Researcher: The target is a BrnT family toxin from Burkholderiaceae: MEIEFDPAKDAGNRRKHGVSLAVAAELNWRAAQVEADDRFDYEEDRFIGYAPLGERVYCVAFTYRGDAVRIISLRKANRREVQRYEQQT

The starting nanobody, numbered sequentially rather than by an antibody scheme, is: DVQLVESGGGLVQAGGSLRLSCAASGFAISDYTMYWGRQAPGKGREWVSGILINVNQLAYASSVKGRFTISRDNAKNTLYLQMNNLKPEDTALYYCAKREKDGDNLLYWGQGTQVTVSS

Here is the predicted structure of the unmutated complex.
């Protein structure tokens, strides 16, 4: 899996969420639960993934760029999201 | 030539089931992210489900999760959508799409198959 991101968005994500977008490469994507935007009339596909890293679930927003997964945002999942993730595991 | 041909649509009563097929030619479906989308009369296109090869995951729109199942048979080069517990609001033209890896166009669409769910 090839991960990429915009450095400016990475700086913003670190300020807002305390997490670098580079951490997305360490997620357990094999255990991810993925949702998508339900509109196709936008310029790009956009997905939300809930994936573990260690004992914590993260929420990652991403799209595709060729063969790469482009990371848009990354944050720790909130309590409701963690409960939902665990119920579907 | 790349071609996507959907089939399996029809008229079904609410609560019923249908299985849609998308026969692909000109490429191997195992190499591409593939989607199902739908369009109801007078509405925009709605993404339904996908096989996301870059992250090796299946994804569903919230409106169909738990009722629809996407799958594929690589030997038959065919994508499937199993639709259970159908509702009148699922009435739409359903098409499969190949996600392009390069170029300006994100998706190559099939012609679609009509699904009509009566109450």
């Amino acid at each position: 899996m090839e991960i990429e991101f915009d450095p400016a968005k990475d700086a913003g994500n670190r300020r807002k969420h305390g997490v670098s977008l580079a951490v997305a490469a360490e997620l357990n994507w094999r255990a991810a639960q993925v949702e998508a935007d339900d509109r196709f009339d936008y310029e790009e596909d956009r997905f939300i993934g809930y994936a573990p890293l260690g004992e914590r679930v993260y929420c990652v927003a991403f799209t595709y760029r060729g063969d790469a997964v482009r990371i848009i945002s990354l944050r720790k999942a909130n309590r409701r999201e963690v409960q939902r993730y665990e119920q579907q595991t | 030539d790349v071609q996507l041909v959907e089939s399996g649509g029809g008229l079904v009563q609410a609560g019923g089931s249908l299985r849609l097929s998308c026969a692909a030619s000109g490429f191997a479906i195992s190499d591409y992210t593939m989607y199902w989308g739908r369009q109801a009369p007078g509405k925009g296109r709605e993404w339904v489900s996908g096989i996301l090869i870059n992250v090796n995951q299946l994804a569903y729109a919230s409106s169909v999760k738990g009722r629809f199942t996407i799958s594929r048979d690589n030997a038959k080069n065919t994508l499937y959508l199993q639709m259970n517990n159908l509702k009148p609001e699922d009435t739409a033209l359903y098409y499969c799409a190949k996600r392009e890896k390069d170029g300006d166009n994100l998706l190559y669409w099939g012609q679609g198959t009509q699904v009509t769910v009566s109450s």

Modeller: All structures and binding changes here are computed predictions, not experimental observations.

Researcher: The first mutant is L52M, in the binder's CDR2, where leucine rests against target F47 and Y64. What happens?

Modeller: It ranks lower, so the starting design remains the template. No reliable binding arrangement emerges. Methionine is also hydrophobic, so leucine's branched shape may be what suits these rings.

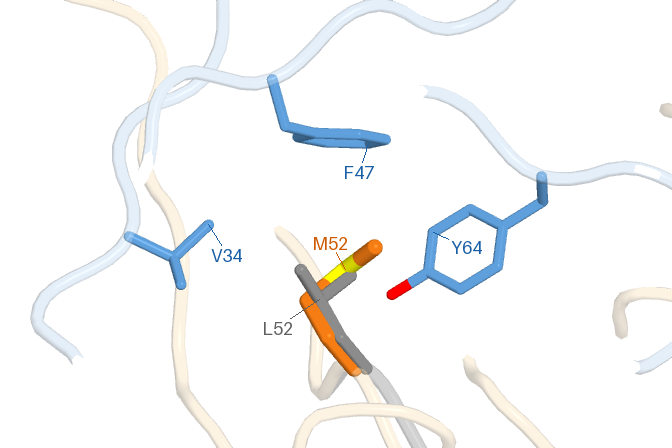
L52M beside target V34, F47 and Y64, with the old side chain gray, the new one orange and target residues blue. In every panel, a dashed line is a polar contact in that particular model; the discussion ignores those that don't recur across predictions.

Researcher: And N54G? That CDR2 asparagine touches target Y64 and hydrogen-bonds to the backbone of target D67.

Modeller: This mutant is predicted to bind better and becomes the template. The glycine backbone hydrogen-bonds to target Y64. Binder K101 gains contact with target D67, while binder T33 loses its packing against Y64. Glycine's flexibility probably lets the loop settle closer.

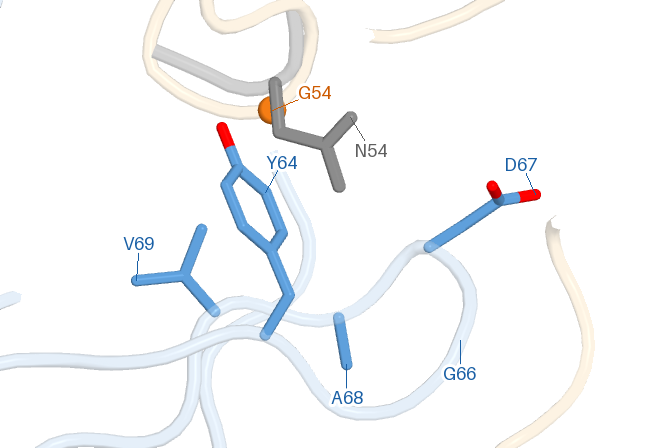
N54G with target Y64, G66, D67 and V69.

Researcher: What about A59P, where the CDR2 alanine sits against target V34?

Modeller: It ranks below the template. Proline reaches target V34 and F47, and new hydrogen bonds form nearby, but binder V55 trades target W29 and F62 for V34, and binder W47 loses a backbone hydrogen bond to target Y42. The rigid ring may distort the surrounding fit.

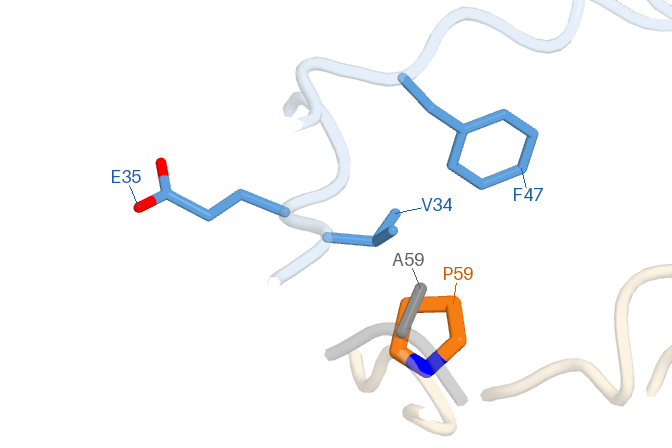
A59P with target V34, E35 and F47.

Researcher: In CDR3, N105 only grazes target Y42 through D45, and Y64. How does N105Y fare?

Modeller: Its rank is about the same, so the template stays. Tyrosine lies along the target's Y42 to D45 loop, but binder W47 loses its packing with Y42. The gain and loss may cancel.

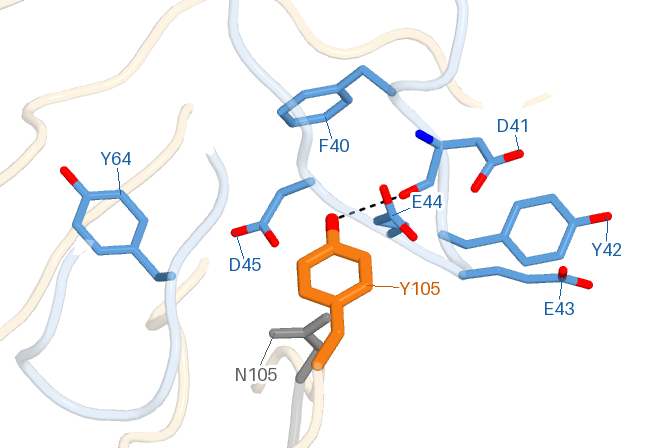
N105Y with target F40 through D45, and Y64.

Researcher: Q57Y replaces a CDR2 glutamine that hydrogen-bonds to the target backbone at W29, R30 and A32, and touches A32 and V34.

Modeller: Predicted binding is worse. Tyrosine contacts target Q33 and V34 and bonds to the V34 backbone. Binder D104 gains a salt bridge to target R65, but binder E46 and W47 lose contacts with target Y42. Tyrosine probably cannot replace the hydrogen-bond network of glutamine's amide.

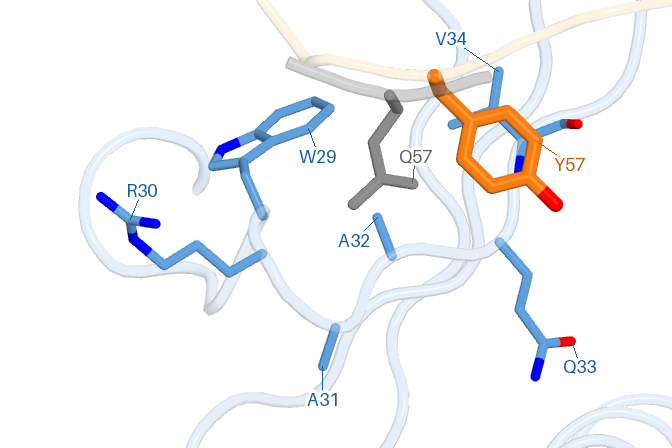
Q57Y with target W29 through V34.

Researcher: What does L52M do now that the template carries G54? The leucine still meets target F47 and Y64.

Modeller: Here it ranks far lower, again without a dependable complex. The nearby glycine apparently does nothing to accommodate methionine.

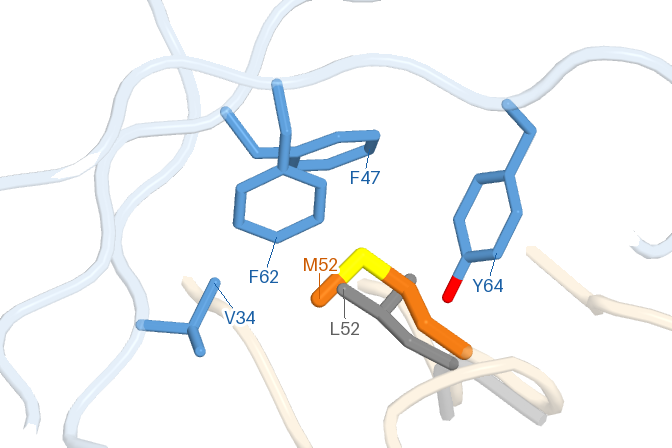
L52M with target V34, F47, F62 and Y64.

Researcher: R99, in CDR3, lies against target D45 and Y64, with a salt bridge to D45 and a hydrogen bond to the Y64 backbone. What about R99Y?

Modeller: The mutant is predicted to bind far worse, and its placement is uncertain. Tyrosine has no positive charge to pair with the aspartate, which likely removes an anchor.

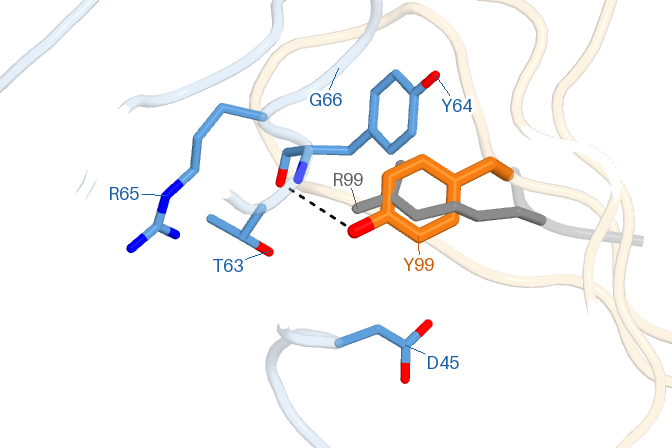
R99Y with target D45, T63, Y64 and R65.

Researcher: I53T changes a CDR2 residue that only brushes target Y64. Does it matter?

Modeller: It ranks lower. Threonine's contact is just as faint, and binder W47 loses its backbone hydrogen bond to target Y42. The local contacts explain little; isoleucine may help support the loop itself.

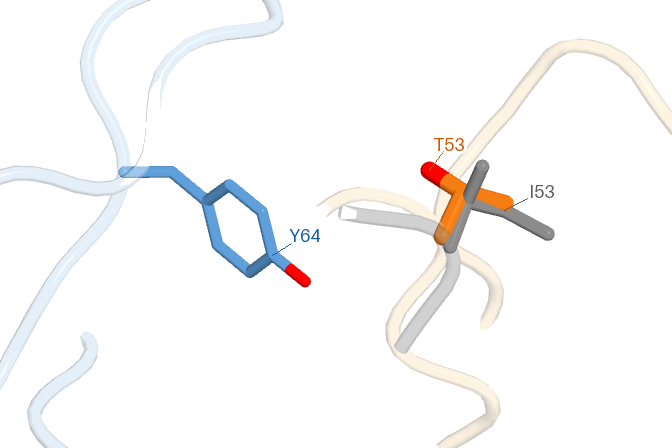
I53T with target Y64.

Researcher: And L52K, at the leucine next to target F47 and Y64?

Modeller: That ranks far lower, with no trustworthy bound structure. Burying a charge among aromatic rings is probably costly, and the methionine results suggest shape matters too.

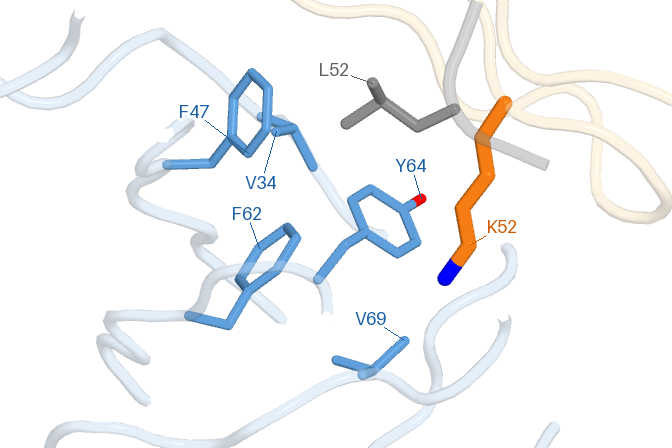
L52K laid onto the earlier design's pose, with target V34, F47, F62 and Y64.

Researcher: V55, in CDR2, nestles among target M1, W29, F62 and V69. How does V55D do?

Modeller: Much worse binding is predicted, and the binder finds no clear position. Aspartate would likely have to shed water in this hydrophobic pocket with no charged partner in return.

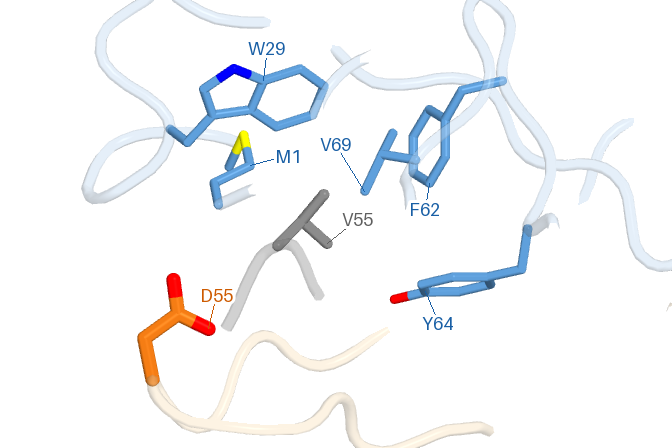
V55D overlaid on the earlier design's pose, with target M1, W29, F62 and V69.

Researcher: L107N swaps a CDR3 leucine that leans on target Y42.

Modeller: It falls far below the template in rank, and its contacts cannot be assigned reliably. A polar amide is probably a poor substitute for leucine against that ring.

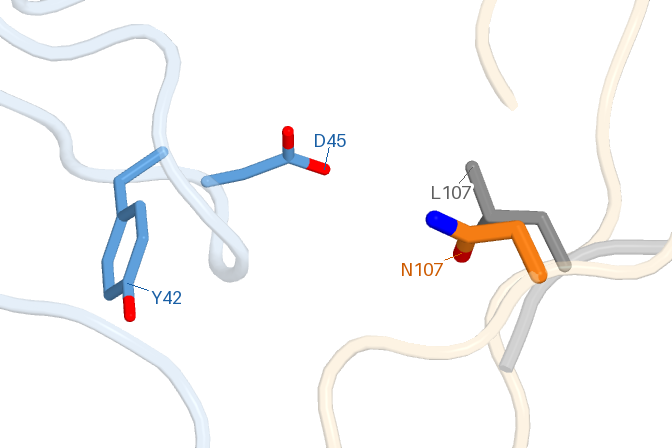
L107N with target Y42 and D45.

Researcher: What about G54D, at the glycine whose backbone bonds to target Y64?

Modeller: It is predicted to bind far worse, with no convincing docking. Restoring a side chain may hinder the loop's approach, and unlike the original asparagine, aspartate could also repel target D67.

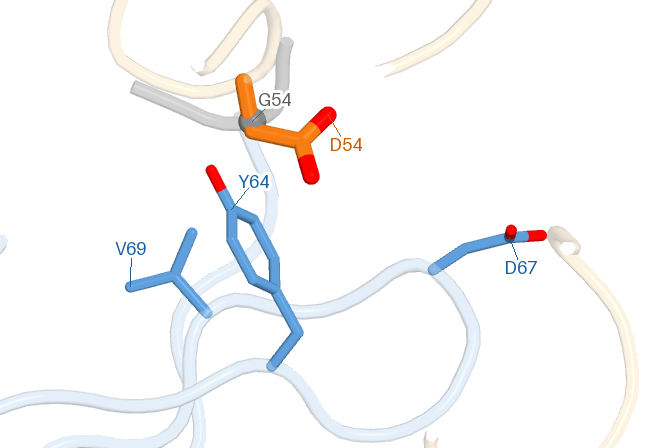
G54D with target Y64, D67 and V69.

Researcher: I53E returns to the isoleucine that lightly touches target Y64.

Modeller: This swap ranks far lower and leaves the complex unresolved. Threonine also ranks lower, so the loop may need a hydrophobic residue here, with charge especially disruptive.

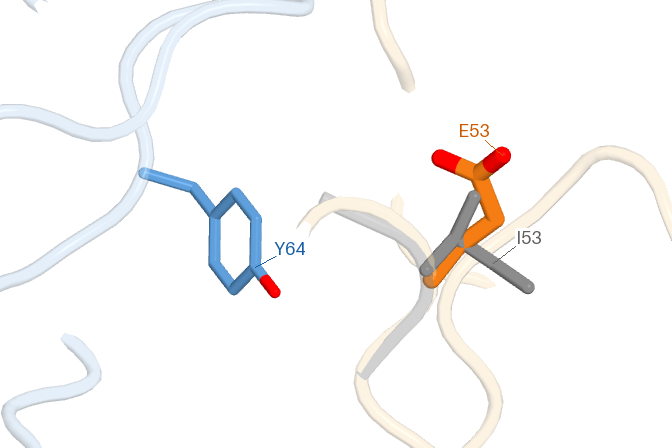
I53E with target Y64.

Researcher: A59S adds a hydroxyl to the alanine facing target V34. What follows?

Modeller: Predicted binding is far worse, without a well-defined interface. The hydroxyl may lack a partner beside valine. Together with proline, this suggests a need for a small nonpolar residue with an ordinary backbone, though the size of the drop is unexplained.

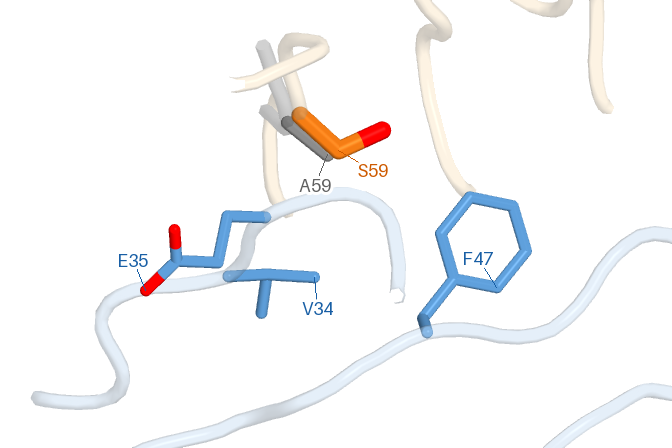
A59S with target V34, E35 and F47.

Researcher: And V55F, at the valine surrounded by target M1, W29, F62 and V69?

Modeller: It ranks far lower, and no credible fit appears. Phenylalanine keeps the hydrophobic character but is probably too large for the pocket.

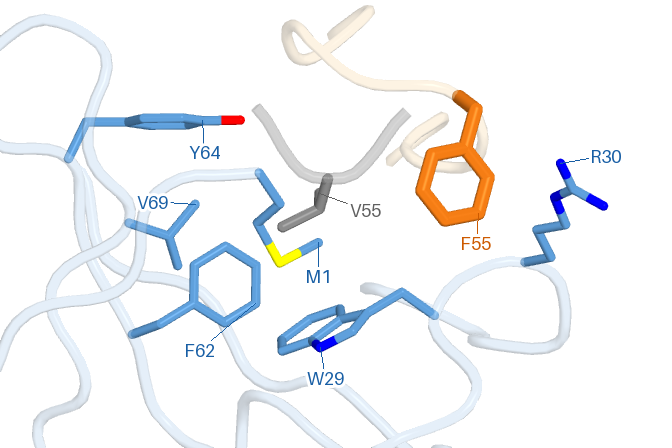
V55F laid onto the earlier design's pose, with target M1, W29, F62 and V69.

Researcher: G103, in CDR3, has no lasting contact with the target. How does G103E compare?

Modeller: The ranking is essentially unchanged, and the template is kept. Glutamate finds no steady partner either, and presumably faces solvent.

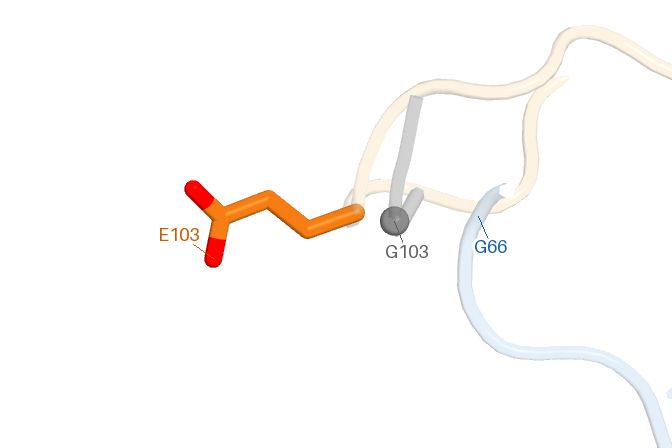
G103E with target G66.

Researcher: What does V55Y do in the valine's pocket of target M1, W29, F62 and V69?

Modeller: It is predicted to bind much worse, with no settled orientation. As with phenylalanine, crowding is the likely cause. Taken with aspartate, this points to a pocket suited to something both compact and nonpolar.

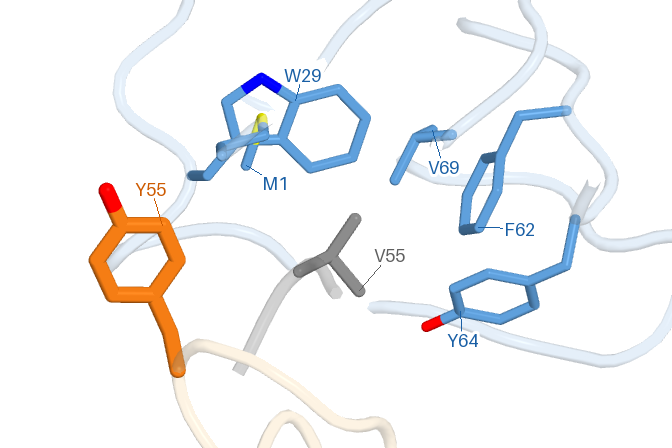
V55Y overlaid on the earlier design's pose, with target M1, W29, F62 and V69.

Researcher: T33N is in CDR1, where the template's threonine only skims target Y64.

Modeller: It ranks far higher and becomes the template. Asparagine sits against target Y64, the backbone of binder I53 gains a hydrogen bond to that residue, and binder K101 gains contact with target G66. The longer side chain may restore the packing lost with N54G and help seat the neighboring loops.

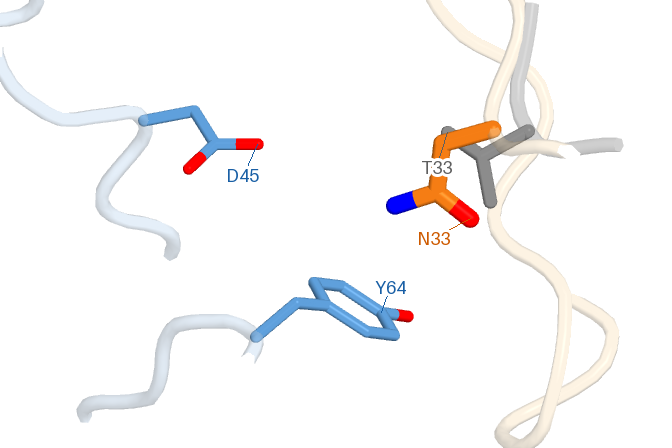
T33N with target D45 and Y64.

Researcher: And N56V? That CDR2 asparagine makes no persistent target contact.

Modeller: It ranks far below the new template, and its binding mode is unclear. Contacts do not explain this; the branched valine may disfavor the turn this loop needs.

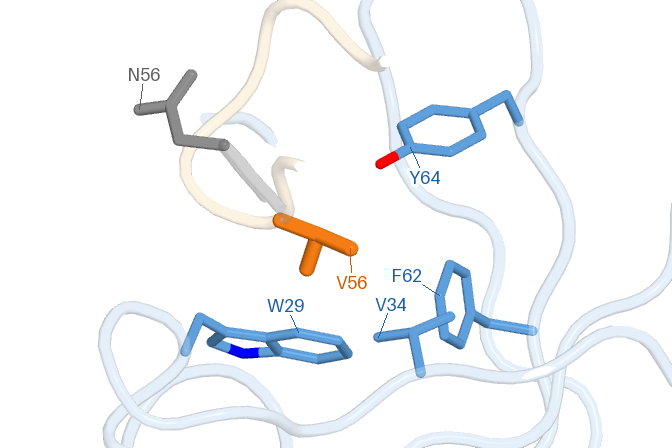
N56V with target W29, V34, F62 and Y64.

Researcher: Which design is best overall?

Modeller: The one carrying N54G and T33N, which has a confidently modelled interface and is predicted to bind far better than the start: DVQLVESGGGLVQAGGSLRLSCAASGFAISDYNMYWGRQAPGKGREWVSGILIGVNQLAYASSVKGRFTISRDNAKNTLYLQMNNLKPEDTALYYCAKREKDGDNLLYWGQGTQVTVSS

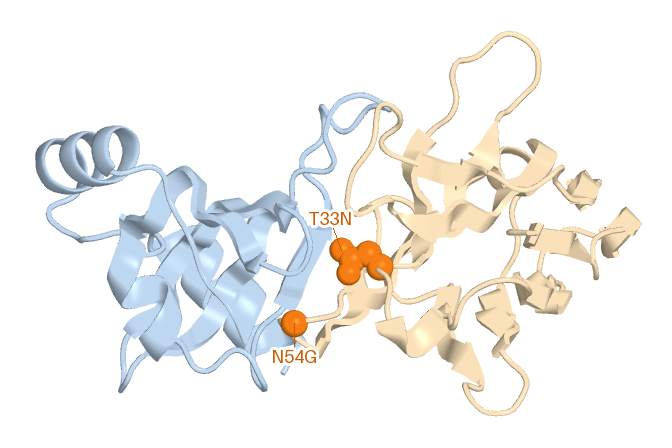
The final complex, with the target pale blue, the binder pale orange and the changes T33N and N54G as orange spheres.

Researcher: What does this target want from a binder?

Modeller: The predictions favor a close fit around target Y64, with asparagine at binder position 33 and glycine at 54, although N33 is only assessed alongside G54. The target's hydrophobic surface favors closely sized partners: binder L52 against F47, V55 in the pocket by W29 and F62, and A59 against V34. Leucine also suits binder position 107, near target Y42. The favored polar anchors are binder Q57, bonding to the target backbone, and binder R99, pairing with target D45.

Binder Y35, R45, W47, K65, K101, L106 and W109 also make contacts in the final model, but no swap tests them. The predictions argue against charge at binder positions 52 to 55, at least as tried, and against aromatic rings at 55, 57 or 99, methionine at 52, and proline or serine at 59. They also favor keeping binder I53 and N56, whose side chains may shape CDR2 while making little contact with the target.